# Designing a minibinder against the ribosomal processing cysteine protease Prp

Target, Prp from the Terrabacteria group: MIQIRIREVDGHFIGLHFSGHAGSDEPGRDLICAAISSIAFGTLNALETMKPQQKLSVEENEIDIEVLNPDQVTDTILRTAYIQCETVRDQNQEFIQIKKEKVK

Starting binder: DNDENEEIIRQLEIILRALRRAIDSLEDKDDDKSRRLRRILRIMYNAVSNFYDNYKELGRDSERARRNAKMLISDASDALASFEASQ

A model of the two together, with the target as the first chain:
């Protein structure tokens, strides 16, 4: 199961965490994982391009984004990633869990 | 560095073409599985396309961007190879 966690403060997205796998080597599950990882890497690249100096961690099965200087641009980038992940989850709910977590 | 960056750009373009072919191969199919896969492939295409556009501006100067690109290419290539084998 792919785990996606969004950290939120006062209506702003300040963190995005990806972990886990969709499962076996079956083609449909591989595509779900690749779609989510493409969104994650696209989000990392957008942050590096537009708002460098965020805290980014990339491991084989885990990606973490922590926004150190929240603004409208970082919020838009993370919210776009969230919407894209929810679109992938819409018909694949057994493989993807998305949770928003209010912090403070 | 320049040769590695050019190779990554070429591989991303190959992935984008493979995604388009995969989407087209499902265009005339009406079953629920094909519709679900086509939707996933379109989302993946948009994400990879956005990464590709940003990477062309960043990749020359960012070792992190190159490393992330290699991971994306590996994930996408494996998934597309598996999809093609299942057809």
């Amino acid at each position: 199961m792919i785990q996606i966690r969004i950290r939120e403060v006062d209506g702003h997205f300040i963190g995005l965490h990806f972990s886990g796998h969709a499962g076996s080597d079956e083609p449909g599950r591989d595509l779900i994982c690749a779609a989510i990882s493409s969104i994650a890497f696209g989000t990392l690249n957008a942050l590096e391009t537009m708002k460098p100096q965020q805290k980014l961690s990339v491991e084989e099965n885990e990606i973490d984004i922590e926004v150190l200087n929240p603004d409208q641009v970082t919020d838009t980038i993370l919210r776009t990633a969230y919407i894209q992940c929810e679109t992938v989850r819409d018909q694949n709910q057994e493989f993807i869990q998305i949770k928003k977590e209010k912090v403070k | 560095d320049n040769d590695e960056n050019e190779e990554i750009i070429r591989q991303l373009e190959i992935i984008l073409r493979a995604l388009r072919r995969a989407i087209d191969s499902l265009e005339d199919k009406d079953d629920d599985k094909s519709r679900r896969l086509r939707r996933i492939l379109r989302i993946m295409y948009n994400a990879v396309s956005n990464f590709y556009d940003n990477y062309k501006e960043l990749g020359r100067d960012s070792e992190r961007a190159r490393r992330n690109a290699k991971m994306l290419i590996s994930d996408a290539s494996d998934a597309l190879a598996s999809f093609e084998a299942s057809q």

All structures and binding effects described here are computed predictions, not measurements.

## N68G

Problem: Rate the binder mutation N68G, in helix 3, as positive, negative, or null for predicted affinity.

Solution: Positive, most likely. Asn68 rests against target Phe41, which glycine only grazes. Meanwhile, binder Arg64 gains packing with target Leu44 and a hydrogen bond to Asn45, and binder Met71 reaches target Glu60. Removing the side chain may let the helix settle closer. This mutant becomes the current lead.

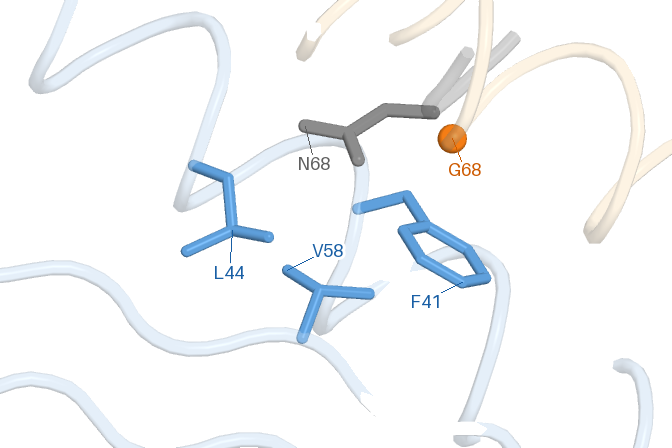
N68G is shown with target Phe41, Leu44 and Val58, with the old side chain gray, the new one orange and target residues blue. The close-ups each come from a single predicted structure, whose polar contacts are dashed; the text goes by what most predictions agree on, which may be fewer bonds.

## G68A

Problem: Does G68A make the modelled binder–target association less stable?

Solution: Yes, much less stable. Alanine restores packing against target Phe41, but binder Arg64 loses its contacts with target Leu44 and Asn45. Since both alanine and asparagine trail glycine, even a methyl group seems to act as a wedge here. Gly68 stays.

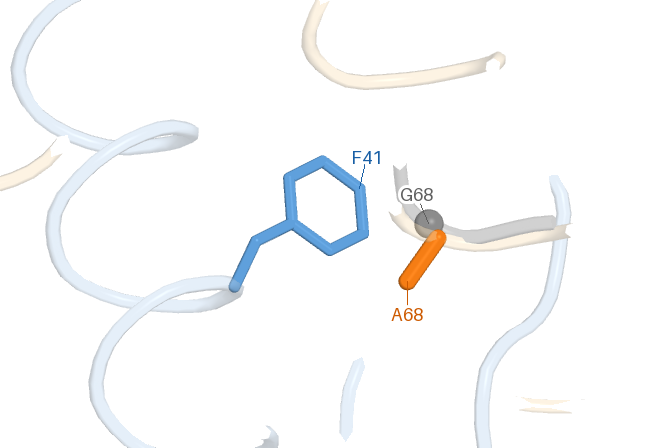
G68A is shown with target Phe41.

## R36L

Problem: Is R36L, in helix 2, predicted to render the binder less effective at binding the target?

Solution: Yes, far less effective. Arg36 only brushes target Gln91 and Asn92; leucine brushes these and Asp90, while binder Ile43 gains contact with target Ile39. Those small shifts do not explain the drop, though a hydrophobic side chain may suit this polar patch poorly. Arg36 is kept.

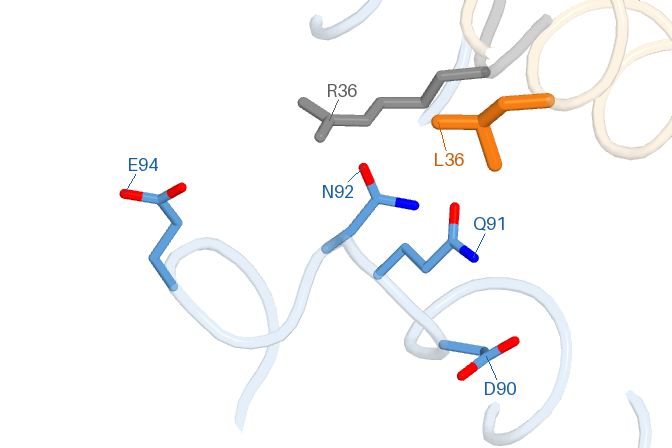
R36L is shown with target Asp90, Gln91, Asn92 and Glu94.

## L41Y

Problem: Describe the change in predicted affinity resulting from L41Y, in helix 2.

Solution: Predicted affinity falls. Both side chains pack against target Leu31, but with tyrosine present, binder Phe83 no longer does. The larger ring may crowd this hydrophobic cluster, and new contacts from binder Arg36, Arg39 and Ile43 apparently do not compensate. The current lead keeps Leu41.

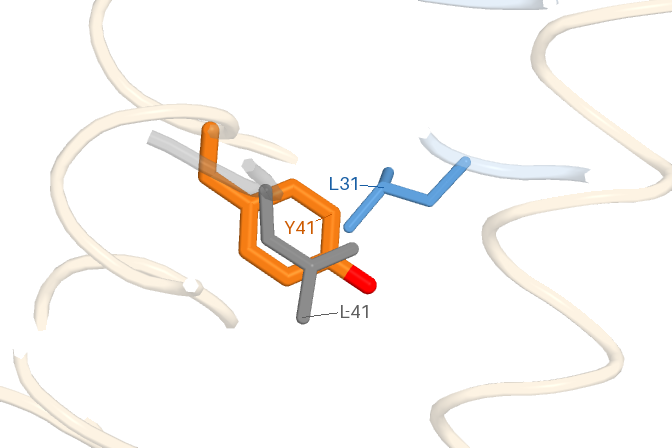
L41Y is shown with target Leu31.

## L72V

Problem: Where does the helix 3 mutant L72V stand relative to the current lead in predicted binding?

Solution: Ahead of it. Valine keeps leucine's contacts with target Ser38 and Phe41 using less bulk, which may ease the fit. Binder Arg36 gains a hydrogen bond to target Asn92 and a salt bridge with Glu94. Binder Met44 shifts from target Ala35 to Leu31, while binder Ile43 and Ala47 lose some packing. The current lead now carries N68G+L72V.

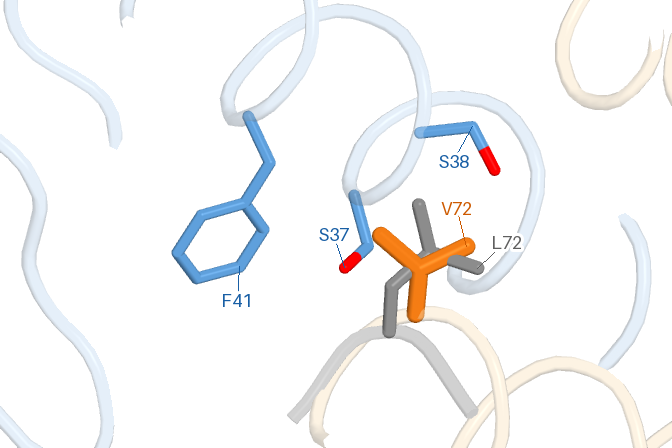
L72V is shown with target Ser37, Ser38 and Phe41.

## S82K

Problem: Rate S82K, in helix 3, as positive, negative, or null for predicted affinity.

Solution: Null, most likely. Ser82 lies in glancing contact with target Pro27 and Asp30, whereas lysine packs against Asp30 and forms a salt bridge with it. The cost of desolvating the charges and ordering a flexible side chain may cancel that benefit. Ser82 remains.

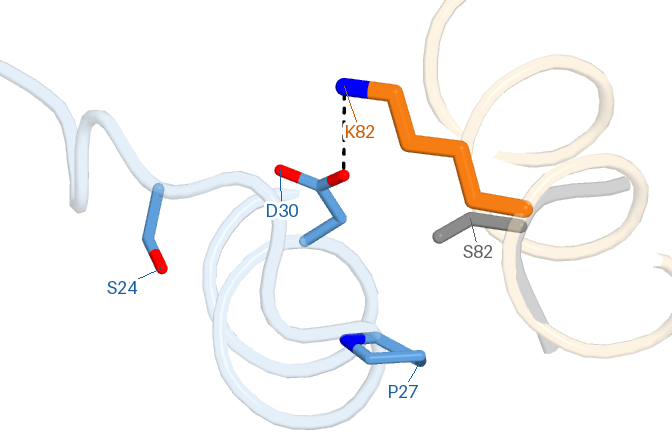
S82K is shown with target Ser24, Pro27 and Asp30.

## A65V

Problem: Does A65V, in helix 3, make the modelled association less stable?

Solution: Yes, by a wide margin. Ala65 just reaches target Asn45, while valine presses against Glu48. Packing rearranges along binder helix 2, and binder Arg36 loses its salt bridge with target Glu94. A branched hydrophobic group beside a carboxylate may disturb how the binder sits. The mutation is dropped.

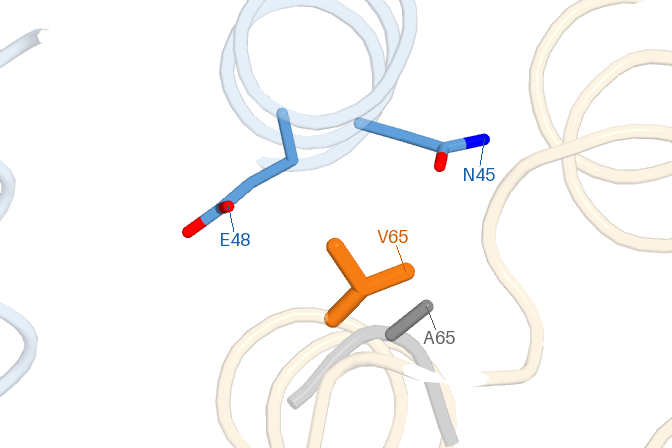
A65V is shown with target Asn45 and Glu48.

## A47V

Problem: Is A47V, in helix 2, expected to render the binder less effective at binding?

Solution: Yes, less effective. Alanine sits against target Ala35, whereas valine meets Ser38 and Ile39. Binder Ile43 and Met44 also pick up contacts, with target Thr87 and Ala35 respectively, so the contacts alone do not explain the decline. Valine may be too wide for this spot, and it favors helices less than alanine does. Ala47 stays.

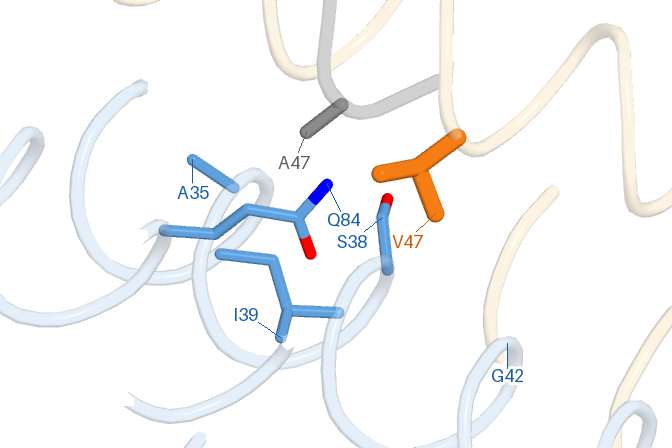
A47V is shown with target Ala35, Ser38, Ile39 and Gly42.

## F51K

Problem: Describe the change in predicted affinity resulting from F51K, in helix 2.

Solution: Predicted affinity falls sharply. Phe51 lies against target Phe41 and Gly42, where the absence of a glycine side chain leaves room for a flat ring. The lysine mutant cannot be placed reliably on the target, so its contacts are unknown. Trading an aromatic ring for a charge probably removes an anchor. Phe51 is retained.

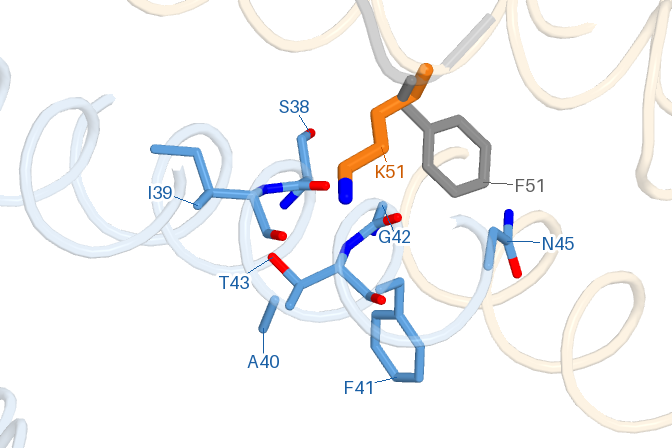
F51K, laid onto the earlier design's pose, is shown with target Ser38, Phe41, Gly42 and Asn45.

## L58P

Problem: Where does L58P, near the end of helix 2, stand relative to the current lead in predicted binding?

Solution: Far behind. Leu58 packs against target Asn45 and Glu48, but proline makes no consistent contact. Binder Arg64 also loses its hydrogen bond to target Asn45, and packing shifts farther along helix 2. Proline lacks the amide hydrogen that a helix uses, so it may distort the backbone as well as remove packing. Leu58 stays.

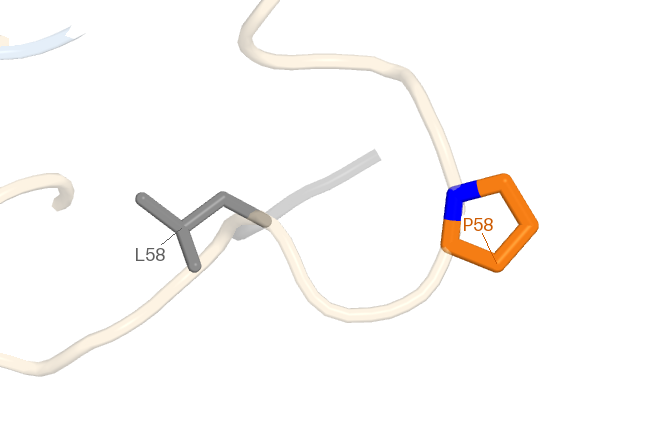
L58P is shown with the old binder laid onto the new pose and no target residue near enough to draw.

## R64Q

Problem: Rate R64Q, in helix 3, as positive, negative, or null for predicted affinity.

Solution: Strongly negative, most likely. Arg64 packs against target Leu44, hydrogen-bonds to Asn45 and forms a salt bridge with Glu48. Glutamine instead leans on target Leu56, in a strand, and hydrogen-bonds to its backbone. Shorter and neutral, it seems unable to replace arginine's combination of reach and charge. The current lead is unchanged.

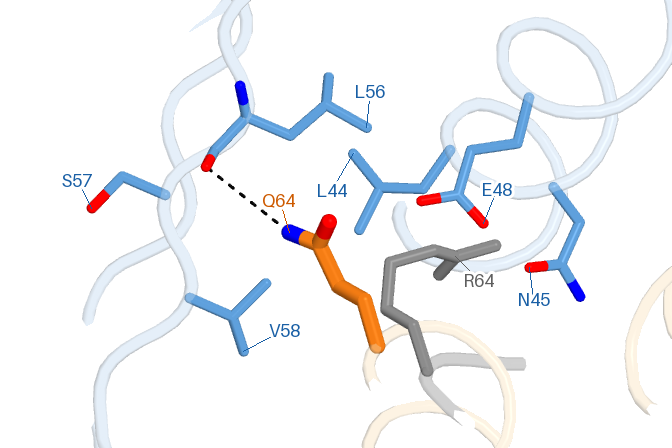
R64Q is shown with target Leu44, Asn45, Glu48 and Leu56.

## M44I

Problem: Does M44I, in helix 2, make the modelled association less stable?

Solution: No, it becomes more stable. Isoleucine keeps methionine's contacts with target Leu31 and Ala34 and adds Ala35. Binder Ile43, Ala47 and Phe51 gain packing against target Thr87, Ser38 and Asn45, respectively. A compact, less flexible side chain may seat the helix better, outweighing the loss of binder Arg36's links to target Asn92 and Glu94 and binder Ile40's contact with target Ile32. M44I joins the current lead.

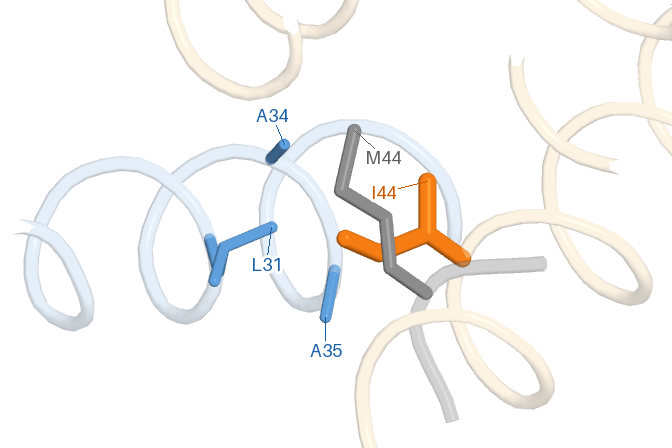
M44I is shown with target Leu31, Ala34 and Ala35.

## Y55F

Problem: Is Y55F, in helix 2, predicted to render the binder less effective at binding?

Solution: Yes, less effective. Either ring only skims target Asn45, but binder Phe51 loses contact with target Gly42 in the mutant. The tyrosine hydroxyl may help position nearby residues, although the contacts reveal no direct role for it. Tyr55 is kept.

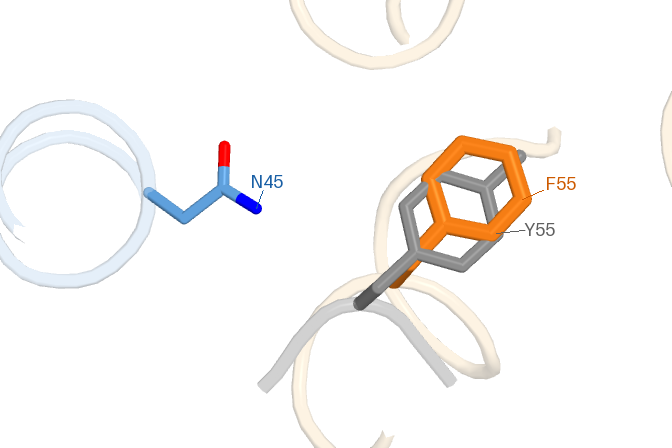
Y55F is shown with target Asn45.

## G59A

Problem: Describe the change in predicted affinity resulting from G59A, at the end of helix 2.

Solution: Predicted affinity drops steeply. Gly59 has no lasting target contact, while alanine grazes target Asn45 and Thr49. Binder Leu58 moves from target Asn45 to Thr49, and binder Arg39 and Phe51 lose packing with target Gln91 and Gly42, respectively. Glycine may permit a turn out of the helix that alanine strains. Gly59 remains.

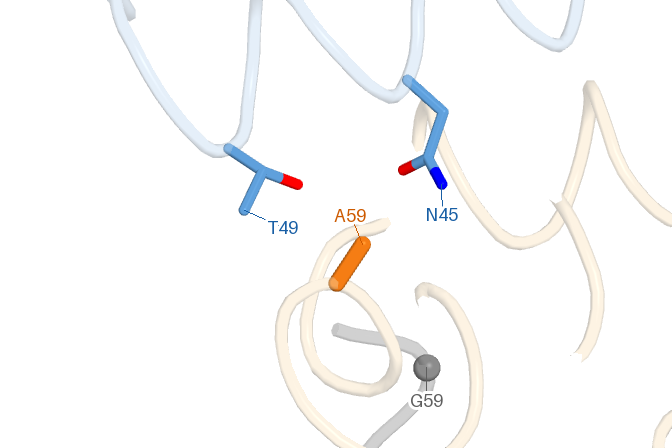
G59A is shown with target Asn45 and Thr49, with the old binder laid onto the new pose.

## R36M

Problem: Where does R36M stand relative to the current lead in predicted binding?

Solution: Well behind. In the current lead, binder Arg36 hydrogen-bonds to the backbone of target Gln91. Methionine cannot donate that bond and makes only slight contact, and binder Arg39 loses its packing against the same glutamine. Together with R36L, this suggests that the site prefers a long, positively charged side chain to a hydrophobic one. Arg36 stays.

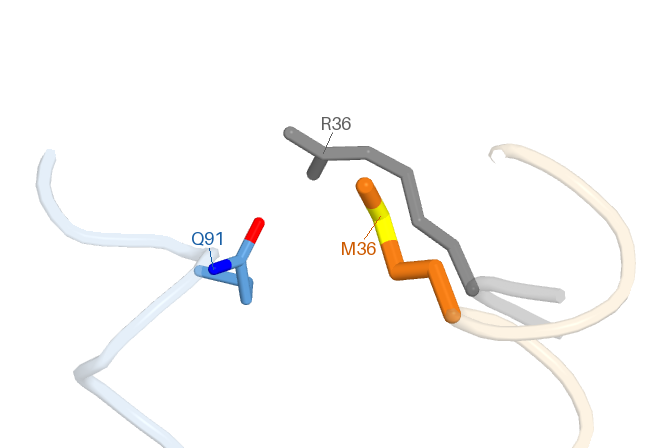
R36M is shown with target Gln91.

## E84A

Problem: Rate E84A, in helix 3, as positive, negative, or null for predicted affinity.

Solution: Null, most likely. Neither glutamate nor alanine makes sustained contact with the target, which probably explains the tolerance. Binder Ile43 loses contact with target Thr87 without evident cost. The mutation is not carried forward.

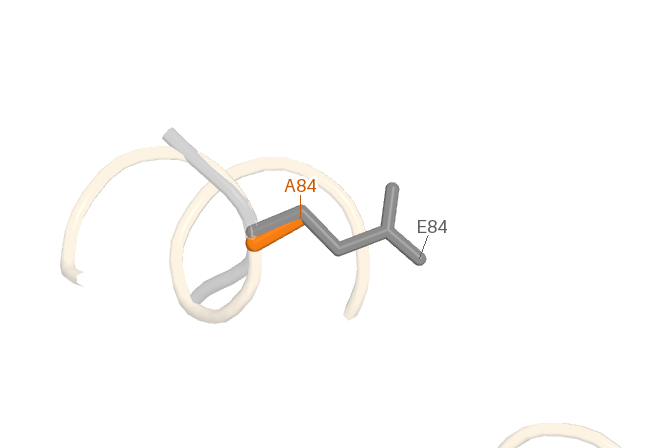
E84A is shown with no target residue close enough to draw.

## What this target wants from a binder

The best design overall is M44I+N68G+L72V. It has a confidently modelled interface and is predicted to bind far better than the starting binder.

Final binder: DNDENEEIIRQLEIILRALRRAIDSLEDKDDDKSRRLRRILRIIYNAVSNFYDNYKELGRDSERARRGAKMVISDASDALASFEASQ

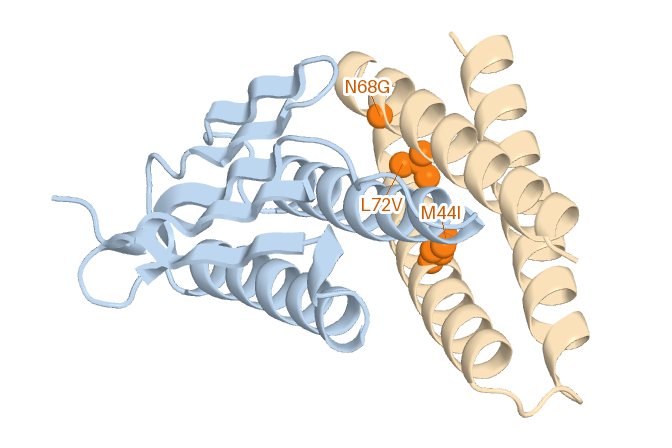
The final complex is shown with the target pale blue, the binder pale orange and the side chains that differ from the start as orange spheres.

The predictions favor closely fitting hydrophobic side chains along binder helix 2: Leu41 and Ile44 against target Leu31, a small Ala47 against target Ser38 and Ile39, and aromatic Phe51 over target Phe41 and Gly42. Binder Leu58 extends the packing to target Asn45 and Glu48. On helix 3 they favor little bulk, with Ala65 near target Asn45, and Gly68 and Val72 facing target Phe41.

At the polar ends of the interface, they favor binder Arg64 beside target Asn45 and Glu48, and binder Arg36 beside target Gln91. Binder Tyr55 and Gly59 are also preferred, despite having little direct contact.

The predictions argue against added bulk at binder positions 41, 47, 59, 65 and 68, lysine at 51, proline at 58, and removing the charge at 36 or 64. Extra contacts alone, even a new salt bridge at position 82, do not ensure better predicted binding.